Interviewer: The target is the phenylalanine–tRNA ligase beta subunit B1 domain-containing protein from Pezizomycotina, and the binder is an antibody Fv.
Target: MPTITVNKADLFKSLGREYTTQEFDELCFEFGIELDEDTTDQDRKEKDGSERPPELKIEIPANRQD
Starting design, VH then VL: VH: QVQLQQSGAELMNPGASVKISCKSTGYNVLERWLEWVKQRPGHGLEWMGEIFAVLDVTNHNEKFKGKAIFTADASSNTAYMELSSLTSEDSAVYYCARVMGGGSTAMDYWGQGTLVTVSA VL: DVLMTQTPLSLPVSLGDQASISCRSSQTLLNSEGNTNLEWYLQKPGQSPKLLIYKVSNRYSGVPDRVSGSGSGTDFTLKISRVEAEDLGVYYCFQASHSPWTFGGGTKLEIK

The predicted pose of the binder on its target:
Amino acid sequence: MPTITVNKADLFKSLGREYTTQEFDELCFEFGIELDEDTTDQDRKEKDGSERPPELKIEIPANRQD
Amino acid sequence: QVQLQQSGAELMNPGASVKISCKSTGYNVLERWLEWVKQRPGHGLEWMGEIFAVLDVTNHNEKFKGKAIFTADASSNTAYMELSSLTSEDSAVYYCARVMGGGSTAMDYWGQGTLVTVSA
Amino acid sequence: DVLMTQTPLSLPVSLGDQASISCRSSQTLLNSEGNTNLEWYLQKPGQSPKLLIYKVSNRYSGVPDRVSGSGSGTDFTLKISRVEAEDLGVYYCFQASHSPWTFGGGTKLEIK
Repeated sequence: MPTITVNKADLFKSLGREYTTQEFDELCFEFGIELDEDTTDQDRKEKDGSERPPELKIEIPANRQD
Repeated sequence: QVQLQQSGAELMNPGASVKISCKSTGYNVLERWLEWVKQRPGHGLEWMGEIFAVLDVTNHNEKFKGKAIFTADASSNTAYMELSSLTSEDSAVYYCARVMGGGSTAMDYWGQGTLVTVSA
Repeated sequence: DVLMTQTPLSLPVSLGDQASISCRSSQTLLNSEGNTNLEWYLQKPGQSPKLLIYKVSNRYSGVPDRVSGSGSGTDFTLKISRVEAEDLGVYYCFQASHSPWTFGGGTKLEIK
């Protein structure tokens, strides 16, 4: 199953609202998509001192990615 | 009350491109799979492909890859299908249809259809 | 591609009759996730298709209980126990278990 990584803030902006992780997990489940990871509360600091933005990692089901 | 309203009939010259709109009311078009279906007289119904616009994911029936492009616009709550290099084979009624959800692939609301006629 | 074969092509009935429509697939519609995404749609003249049955046997909201679906694997059936005028039109089976998703050729339910 391929995994797609998206910028969390960019995604919610395009949707016109913000979701809690639970709300987004339920949306994905409704449509056969799996939310694997939300990096919001993880260590996102890079070696150069910058910080990666929060990201969502999502798996697409096999019948839609043959 | 969910509704998908498609753009009107198109009369096109061979070789041209056409862009069909599918405007959603009653739900956010980006948040559900949207299917595109072709109906030619005598050829029944054909699944062309789909878009899950919140994730920018599209899938095509291989037959229509290179023929059809699926997009959506969040601000207008409208999905689009663009058909290129039109021939008489592209003369058909085209439908958009939303996926019901709840783990189902079923298409519970359909647009009214858009007739595309490609002149000889 | 999965070939979906519907029989009969045309099914003339009298109002009140039972009608039965067959749909057969060229391969099993049970997918690797354990789902059988077999659906039935009715298209009346001049209208879009309308969902009747999903996942083989589940009636969509508003579909009367005289309409039922059954089957498994490669062999599926739609039954209408007492045909009414509102049931007339073209019935399509559809599979969404294997990409590309495919429709059957249609069965026209019409009055004798």
Every structure and binding outcome we discuss is a computed prediction, not a laboratory measurement. Residues are numbered sequentially along each chain. First, the VL double mutant E33I/H98R. What did those residues touch?

Designer: VL Glu33, in CDR-L1, makes only slight contact with target Pro61 and Asn63. VL His98, in CDR-L3, has no steady target contact. The mutant is a poorer predicted binder than the starting design, which remains the running best. No clear pose emerges for it, and such light contacts don't explain the drop.

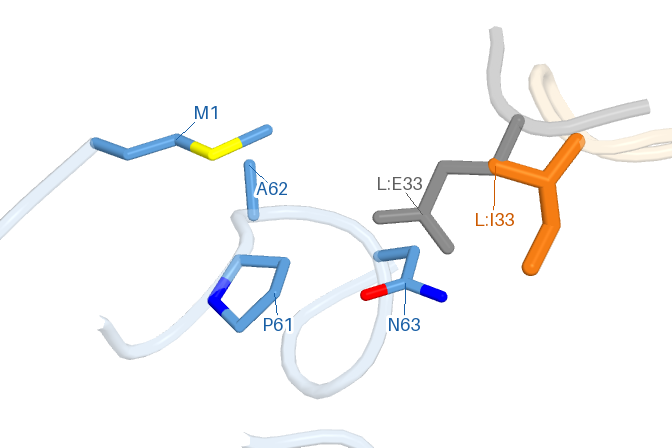
Close-up of VL E33I near target Met1, Pro61, Ala62 and Asn63, with the old side chain gray, the new one orange and the target's residues blue. These views use one predicted model apiece and draw its polar contacts as dashes; a bond that most other predictions lack is treated as absent in the text.

Interviewer: Next, two neighbours in CDR-H1: VH L30F/E31R.

Designer: VH Leu30 rests against target Leu15, while VH Glu31 hydrogen-bonds to target Tyr19 and touches Leu27. Predicted affinity is lower with both mutations, so the starting design is kept. The new contacts can't be read with confidence. Phe may be too large for the place Leu30 occupies, but the pair can't be separated.

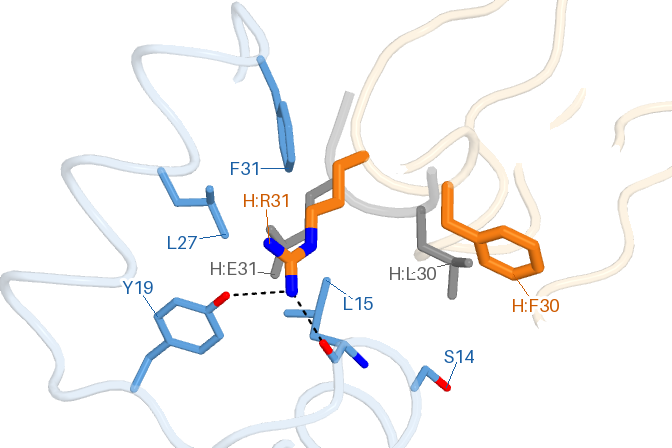
Close-up of VH L30F and E31R, with target Ser14, Leu15, Tyr19, Leu27 and Phe31.

Interviewer: Then VL N37P/W101A.

Designer: VL Asn37, in CDR-L1, has no steady target contact. VL Trp101, in CDR-L3, lies against target Arg64. In silico, this mutant and the starting design are about level, and the running best is unchanged. Its pose is uncertain. Perhaps the Trp101 contact contributes little in this version of the interface.

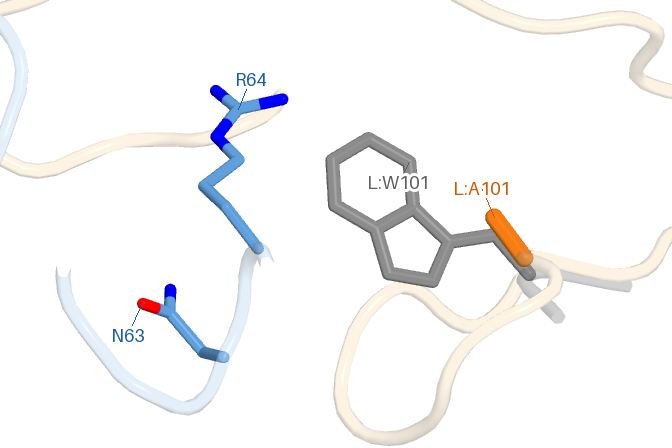
Close-up of VL W101A, with target Asn63 and Arg64.

Interviewer: Four VH mutations together: N28R/L30F/E50L/G102S.

Designer: The Asn28 side chain hydrogen-bonds to the backbone of target Leu15, and Leu30 packs against that same residue. Glu50, in CDR-H2, forms a salt bridge with target Arg64. Gly102, in CDR-H3, makes backbone hydrogen bonds to target Glu30. The mutant underperforms the starting design in silico and is not carried forward. Without a reliable pose, the cause is open; one plausible loss is the salt bridge, which uncharged Leu50 cannot form.

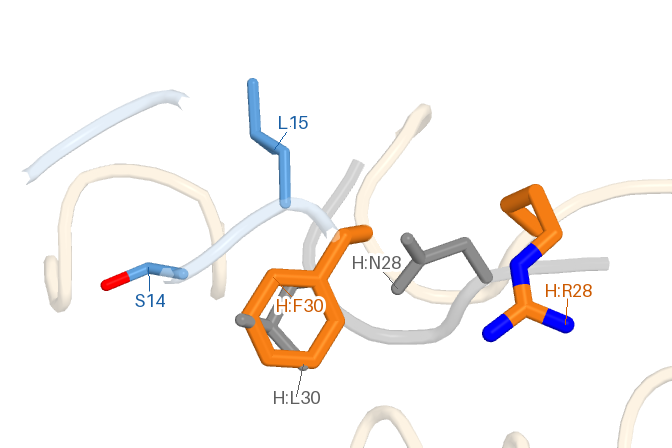
Close-up of VH N28R and L30F, with target Ser14 and Leu15.

Interviewer: What about VH N28M/V54W/N59W with VL N37Y?

Designer: VH Val54 packs on target Leu11 and Leu15. VH Asn59 touches target Arg64, and its side chain hydrogen-bonds to that residue's backbone. VH Asn28 has its bond to the Leu15 backbone, and VL Asn37 still has no steady contact. The prediction shows no real change, so the starting design stays. No dependable pose comes with it. Added hydrophobic surface may offset lost polar contacts, but that is a guess.

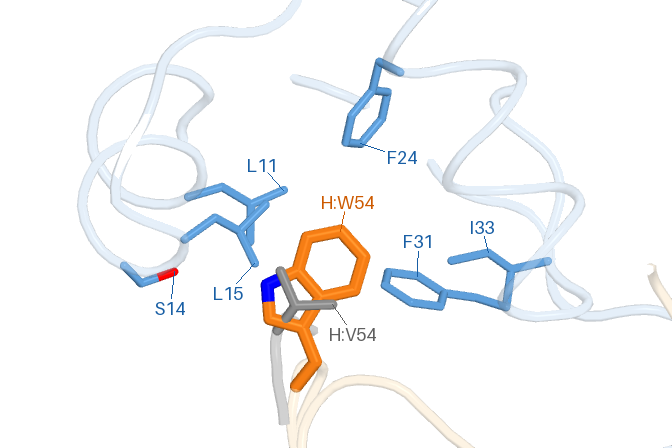
Close-up of VH V54W, with target Leu11, Ser14, Leu15, Phe24, Phe31 and Ile33.

Interviewer: VH L30Y/E50Q?

Designer: Leu30 is the residue against target Leu15, and Glu50 is the salt-bridge partner of target Arg64. Together the mutations are expected to reduce affinity, and the running best stands. The new contacts are unresolved. Gln is polar but neutral, so it can't replace the salt bridge, which may account for part of the loss.

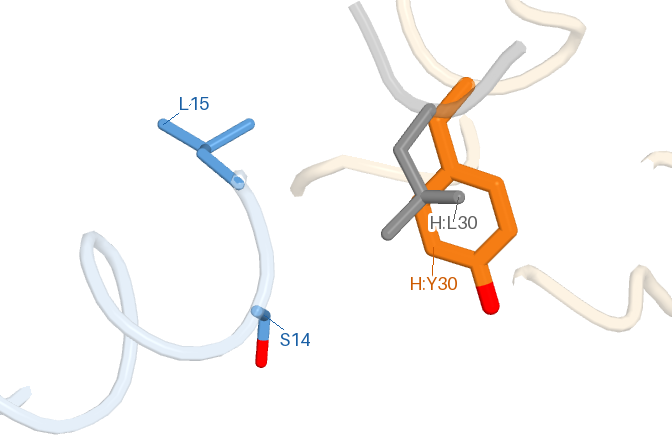
Close-up of VH L30Y, with target Ser14 and Leu15.

Interviewer: Now CDR-H3, with VH V99A/G102T.

Designer: Val99 packs on target Phe31, and Gly102 holds its backbone hydrogen bonds to target Glu30. The mutant comes out behind in the prediction, leaving the starting design in place. Its contacts are not confidently placed. Ala99 offers less hydrophobic surface to Phe31, and Thr102 adds bulk where glycine had none; either could matter.

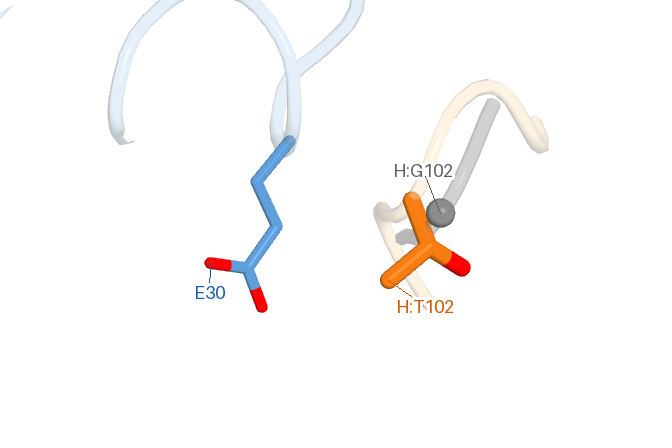
Close-up of VH G102T, with target Glu30.

Interviewer: Another VH set: E31R/F52W/V54A/G103K.

Designer: Glu31 bonds to target Tyr19 and touches Leu27. Phe52 packs on target Phe31 and Ile33, Val54 on Leu11 and Leu15, and Gly103 shares a backbone-to-backbone hydrogen bond with Glu30. This is a poorer predicted binder than the starting design, which we keep. The model gives no trustworthy pose. Ala54 has less hydrophobic surface for the two leucines, though four simultaneous mutations hide the main cause.

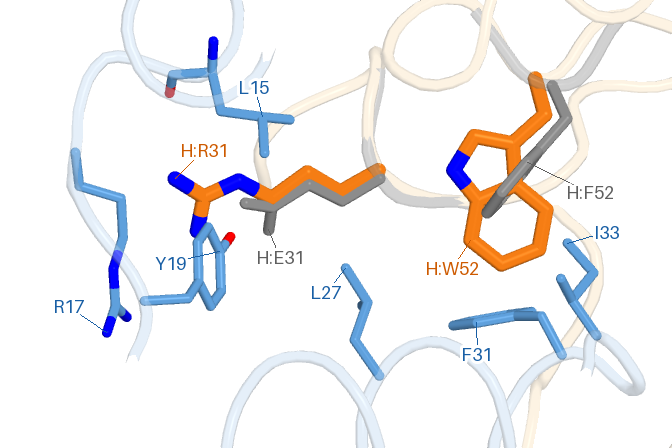
Close-up of VH E31R and F52W, laid onto the earlier design's pose, with target Leu15, Arg17, Tyr19, Leu27, Phe31 and Ile33.

Interviewer: And VH R32M/V54D?

Designer: Arg32 packs on target Phe31, and Val54 faces target Leu11 and Leu15. Predicted affinity falls, so the running best is still the starting design. Again, no pose is clear. A charged Asp is a poor match for two leucines, which is a likely contributor.

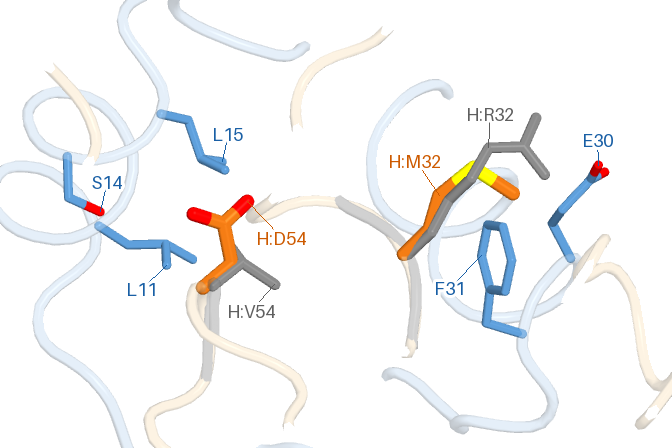
Close-up of VH R32M and V54D, laid onto the earlier design's pose, with target Leu11, Ser14, Leu15, Glu30 and Phe31.

Interviewer: Next, VH G103A with VL N37Y. That VL mutation has appeared before.

Designer: It has, within a set that changed little. VH Gly103 has its backbone bond with target Glu30; VL Asn37 has no steady contact. This mutant outperforms the starting design in silico by a wide margin and becomes the running best.

Ala103 now packs on target Phe29 and shares a backbone-to-backbone hydrogen bond with it, while VL Tyr37 only grazes Asn63. Elsewhere, VH Leu55 reaches Leu11, the VH Ser104 backbone bonds to Arg64, and the VL Trp101 side chain bonds to the Asn63 backbone. Glu31 loses Tyr19, and Arg32 and Trp33 lose their packing on Phe31. The small hydrophobic Ala side chain probably suits Phe29, but the two mutations aren't isolated.

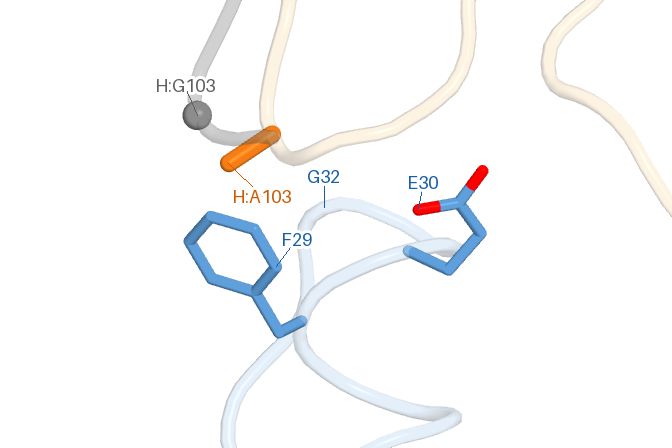
Close-up of VH G103A, with target Phe29, Glu30 and Gly32.

Interviewer: From that new running best, VH F52L/A103G with VL Y37N/A96G. Two of those restore starting residues.

Designer: Yes, at VH 103 and VL 37. VH Phe52 packs on target Phe31 and Ile33, VH Ala103 on Phe29, and VL Tyr37 lightly on Asn63. VL Ala96 makes a backbone hydrogen bond to Asn63. The mutant is a far poorer predicted binder, so its parent is retained. No pose is settled. Removing Ala103's contact with Phe29 and Phe52's aromatic ring may both hurt.

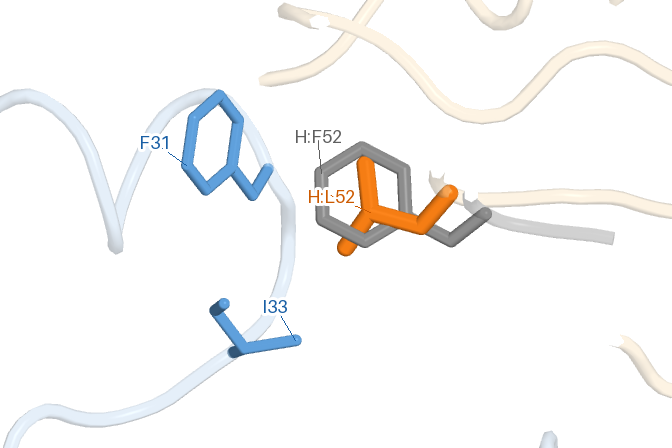
Close-up of VH F52L, with target Phe31 and Ile33.

Interviewer: VH L55P with VL W101S?

Designer: VH Leu55 packs on target Ile4, Leu11 and Ile58. VL Trp101 packs on Asn63 and Arg64, and its side chain bonds to the Asn63 backbone. Predicted affinity is much lower, and the running best is unchanged. The resulting contacts are unclear, but both mutations shrink a hydrophobic side chain, which probably costs packing.

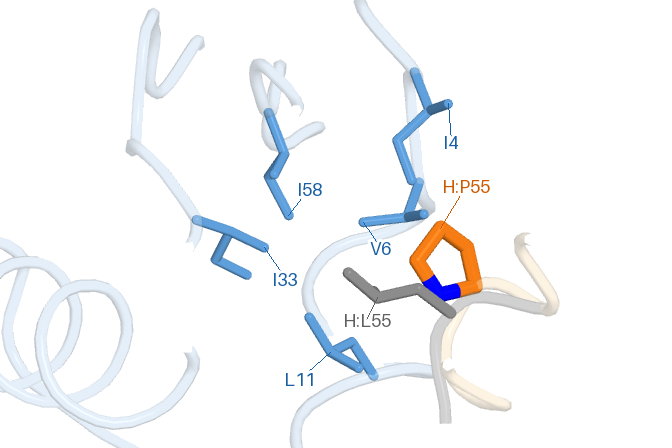
Close-up of VH L55P, laid onto the earlier design's pose, with target Ile4, Val6, Leu11, Ile33 and Ile58.

Interviewer: Now VH E50W/V54L/A103R with VL A96G.

Designer: VH Glu50 has its salt bridge with target Arg64, Val54 packs on Leu15, and Ala103 on Phe29. VL Ala96 has its backbone bond to Asn63. The combination comes out ahead in the prediction and is the new running best.

Trp50 packs on Arg64 and its side chain bonds to that residue's backbone. Leu54 covers Leu11, Leu15 and Phe31; Arg103 moves to Pro61; Gly96 keeps the backbone bond. VH Leu30 gains Ser14, Arg32 a salt bridge with Glu30, and Trp33 Pro61. Glu31 gives up Leu15, and Leu55 gives up Ile4 and Leu11. Leu54's larger hydrophobic surface is a likely help, though no mutation is tested alone.

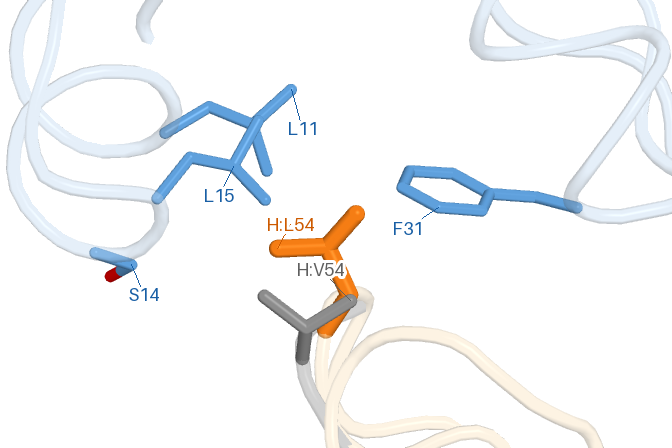
Close-up of VH V54L, with target Leu11, Ser14, Leu15 and Phe31.

Interviewer: Two in CDR-L3: VL S99V/W101F.

Designer: Ser99 touches target Asp66 and hydrogen-bonds to it. Trp101 packs on Arg64, with its side chain bonded to the Asn63 backbone. The mutant is a better predicted binder and replaces the running best.

Val99 spreads over Arg64, Gln65 and Asp66, and Phe101 packs on Asn63 and Arg64. VL Tyr37 now packs on Asn63, and the VH Ser104 backbone bonds to Arg64. Broader packing may outweigh the two lost side-chain hydrogen bonds.

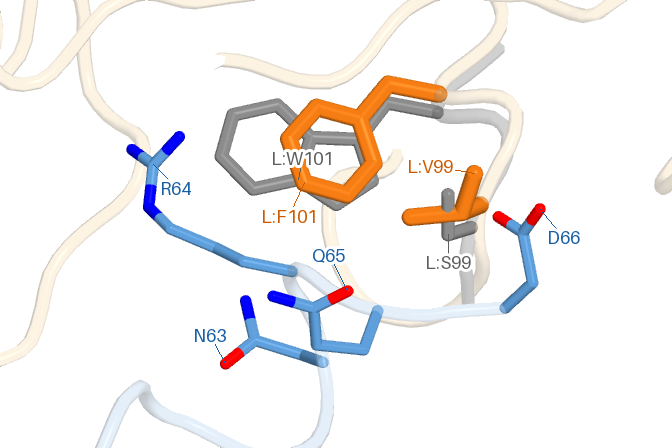
Close-up of VL S99V and W101F, with target Asn63, Arg64, Gln65 and Asp66.

Interviewer: VH E35T/V57M?

Designer: Glu35, in CDR-H1, forms a salt bridge with target Arg64, and Val57 packs on Ile4. The mutant falls far behind in the prediction, so the running best holds.

Thr35 has no steady target contact, and Met57 shifts to Ile60. Trp33 loses Ile33, Ile60 and Pro61. Glu31 gains Leu15, Leu55 gains Ile4, and the Asn59 side chain bonds to the Gln65 backbone. Losing the charge pairing with Arg64 is the likeliest reason, though V57M may contribute.

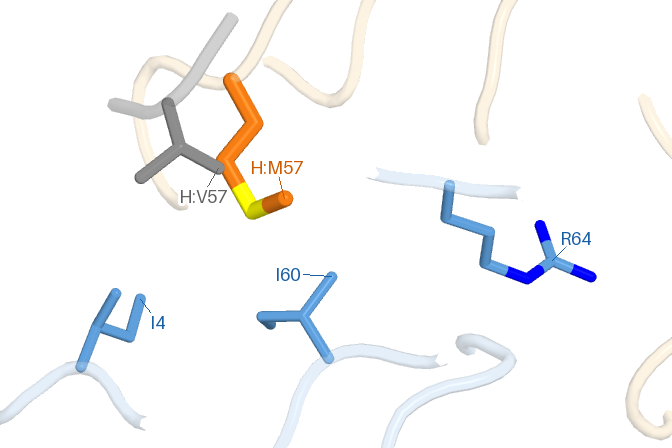
Close-up of VH V57M, with target Ile4, Ile60 and Arg64.

Interviewer: VH G102D with VL G96F?

Designer: Both glycines make backbone hydrogen bonds, VH Gly102 with target Glu30 and VL Gly96 with Asn63. Together the mutations are expected to reduce affinity greatly, and the running best stays.

Those bonds persist. Asp102 even adds one with Phe29 and packs on it, Arg103 moves from Pro61 to Phe29 and bonds to the Ile33 backbone, and Glu31 gains Leu15. But Ser104 loses its bond to Arg64, and VL Phe101 loses its packing there. Asp102 also brings negative charge near Glu30, a possible penalty.

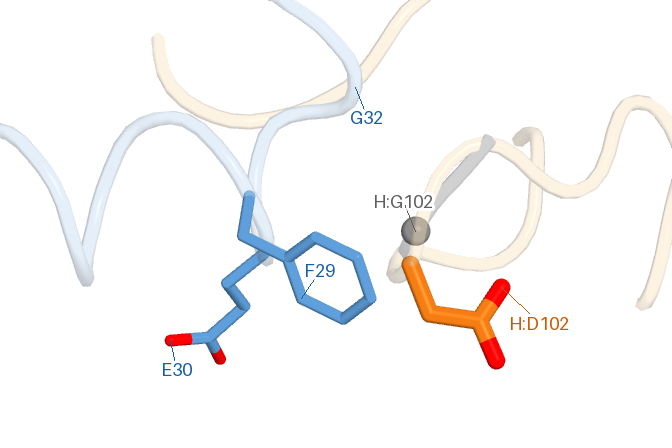
Close-up of VH G102D, with target Phe29, Glu30 and Gly32.

Interviewer: And VL E33V/F101L?

Designer: Glu33 barely meets target Ala62, while Phe101 packs on Asn63 and Arg64. This mutant greatly underperforms the running best in silico and is dropped.

Val33 has no steady contact, and Leu101 only brushes Asn63. VH Trp33 and Arg103 both lose Pro61, and VL Tyr37 loses Asn63; VH Glu31 gains Leu15. Leu lacks the aromatic ring of Phe, which probably weakens this side of the interface.

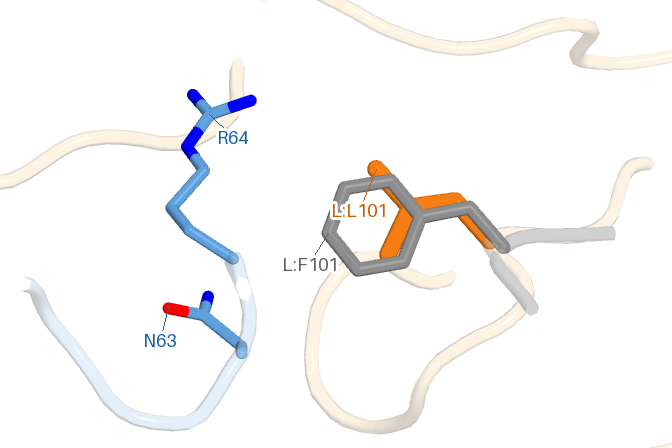
Close-up of VL F101L, with target Asn63 and Arg64.

Interviewer: So which design is best overall?

Designer: The one carrying VH E50W/V54L/G103R and VL N37Y/A96G/S99V/W101F relative to the start. It is a far better predicted binder than the starting design; whether it really binds is unknown.
Final design, VH then VL: VH: QVQLQQSGAELMNPGASVKISCKSTGYNVLERWLEWVKQRPGHGLEWMGWIFALLDVTNHNEKFKGKAIFTADASSNTAYMELSSLTSEDSAVYYCARVMGGRSTAMDYWGQGTLVTVSA VL: DVLMTQTPLSLPVSLGDQASISCRSSQTLLNSEGNTYLEWYLQKPGQSPKLLIYKVSNRYSGVPDRVSGSGSGTDFTLKISRVEAEDLGVYYCFQGSHVPFTFGGGTKLEIK

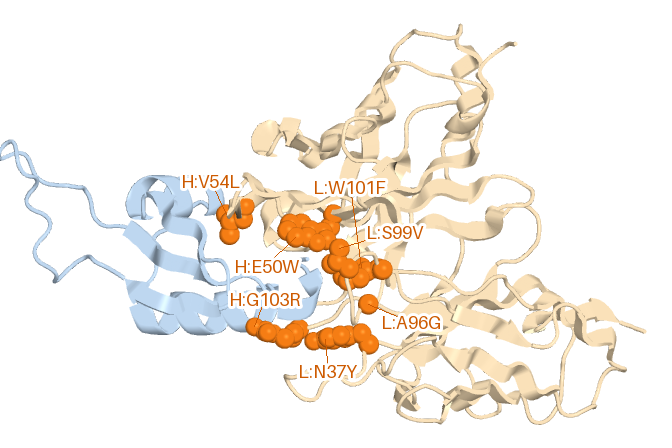
The whole final complex, with the target pale blue, the binder pale orange and the side chains that differ from the start shown as orange spheres.

Interviewer: What does this target want from a binder?

Designer: The predictions favor three things. First, hydrophobic side chains over Leu11, Leu15, Phe31 and Ile33: Leu at VH 54, Phe at 52 and Leu at 55. At 54, sets with Ala or Asp lose ground. Leu30 also looks worth keeping, since every set with Phe or Tyr there does worse.

Second, a good grip on Arg64. VH Glu35 supplies the charge. Position 50 does poorly in sets with Leu or Gln, but Trp is accepted in a winning set, so a salt bridge there isn't essential. On the VL side, Phe101 and Val99 pack around Arg64, with Tyr37 beside Asn63.

Third, a compact CDR-H3 turn near Glu30. Gly102 is best left alone: sets with Ser, Thr or Asp all fall behind. Position 103 is more tolerant, with Ala and then Arg in improved sets; in the final model Arg103 pairs with Glu34 and packs on Pro61.

What to avoid is shrinking the hydrophobic contacts, placing acid against the leucines, or removing Glu35. Most mutations were tested in groups, so these are leanings, not proofs.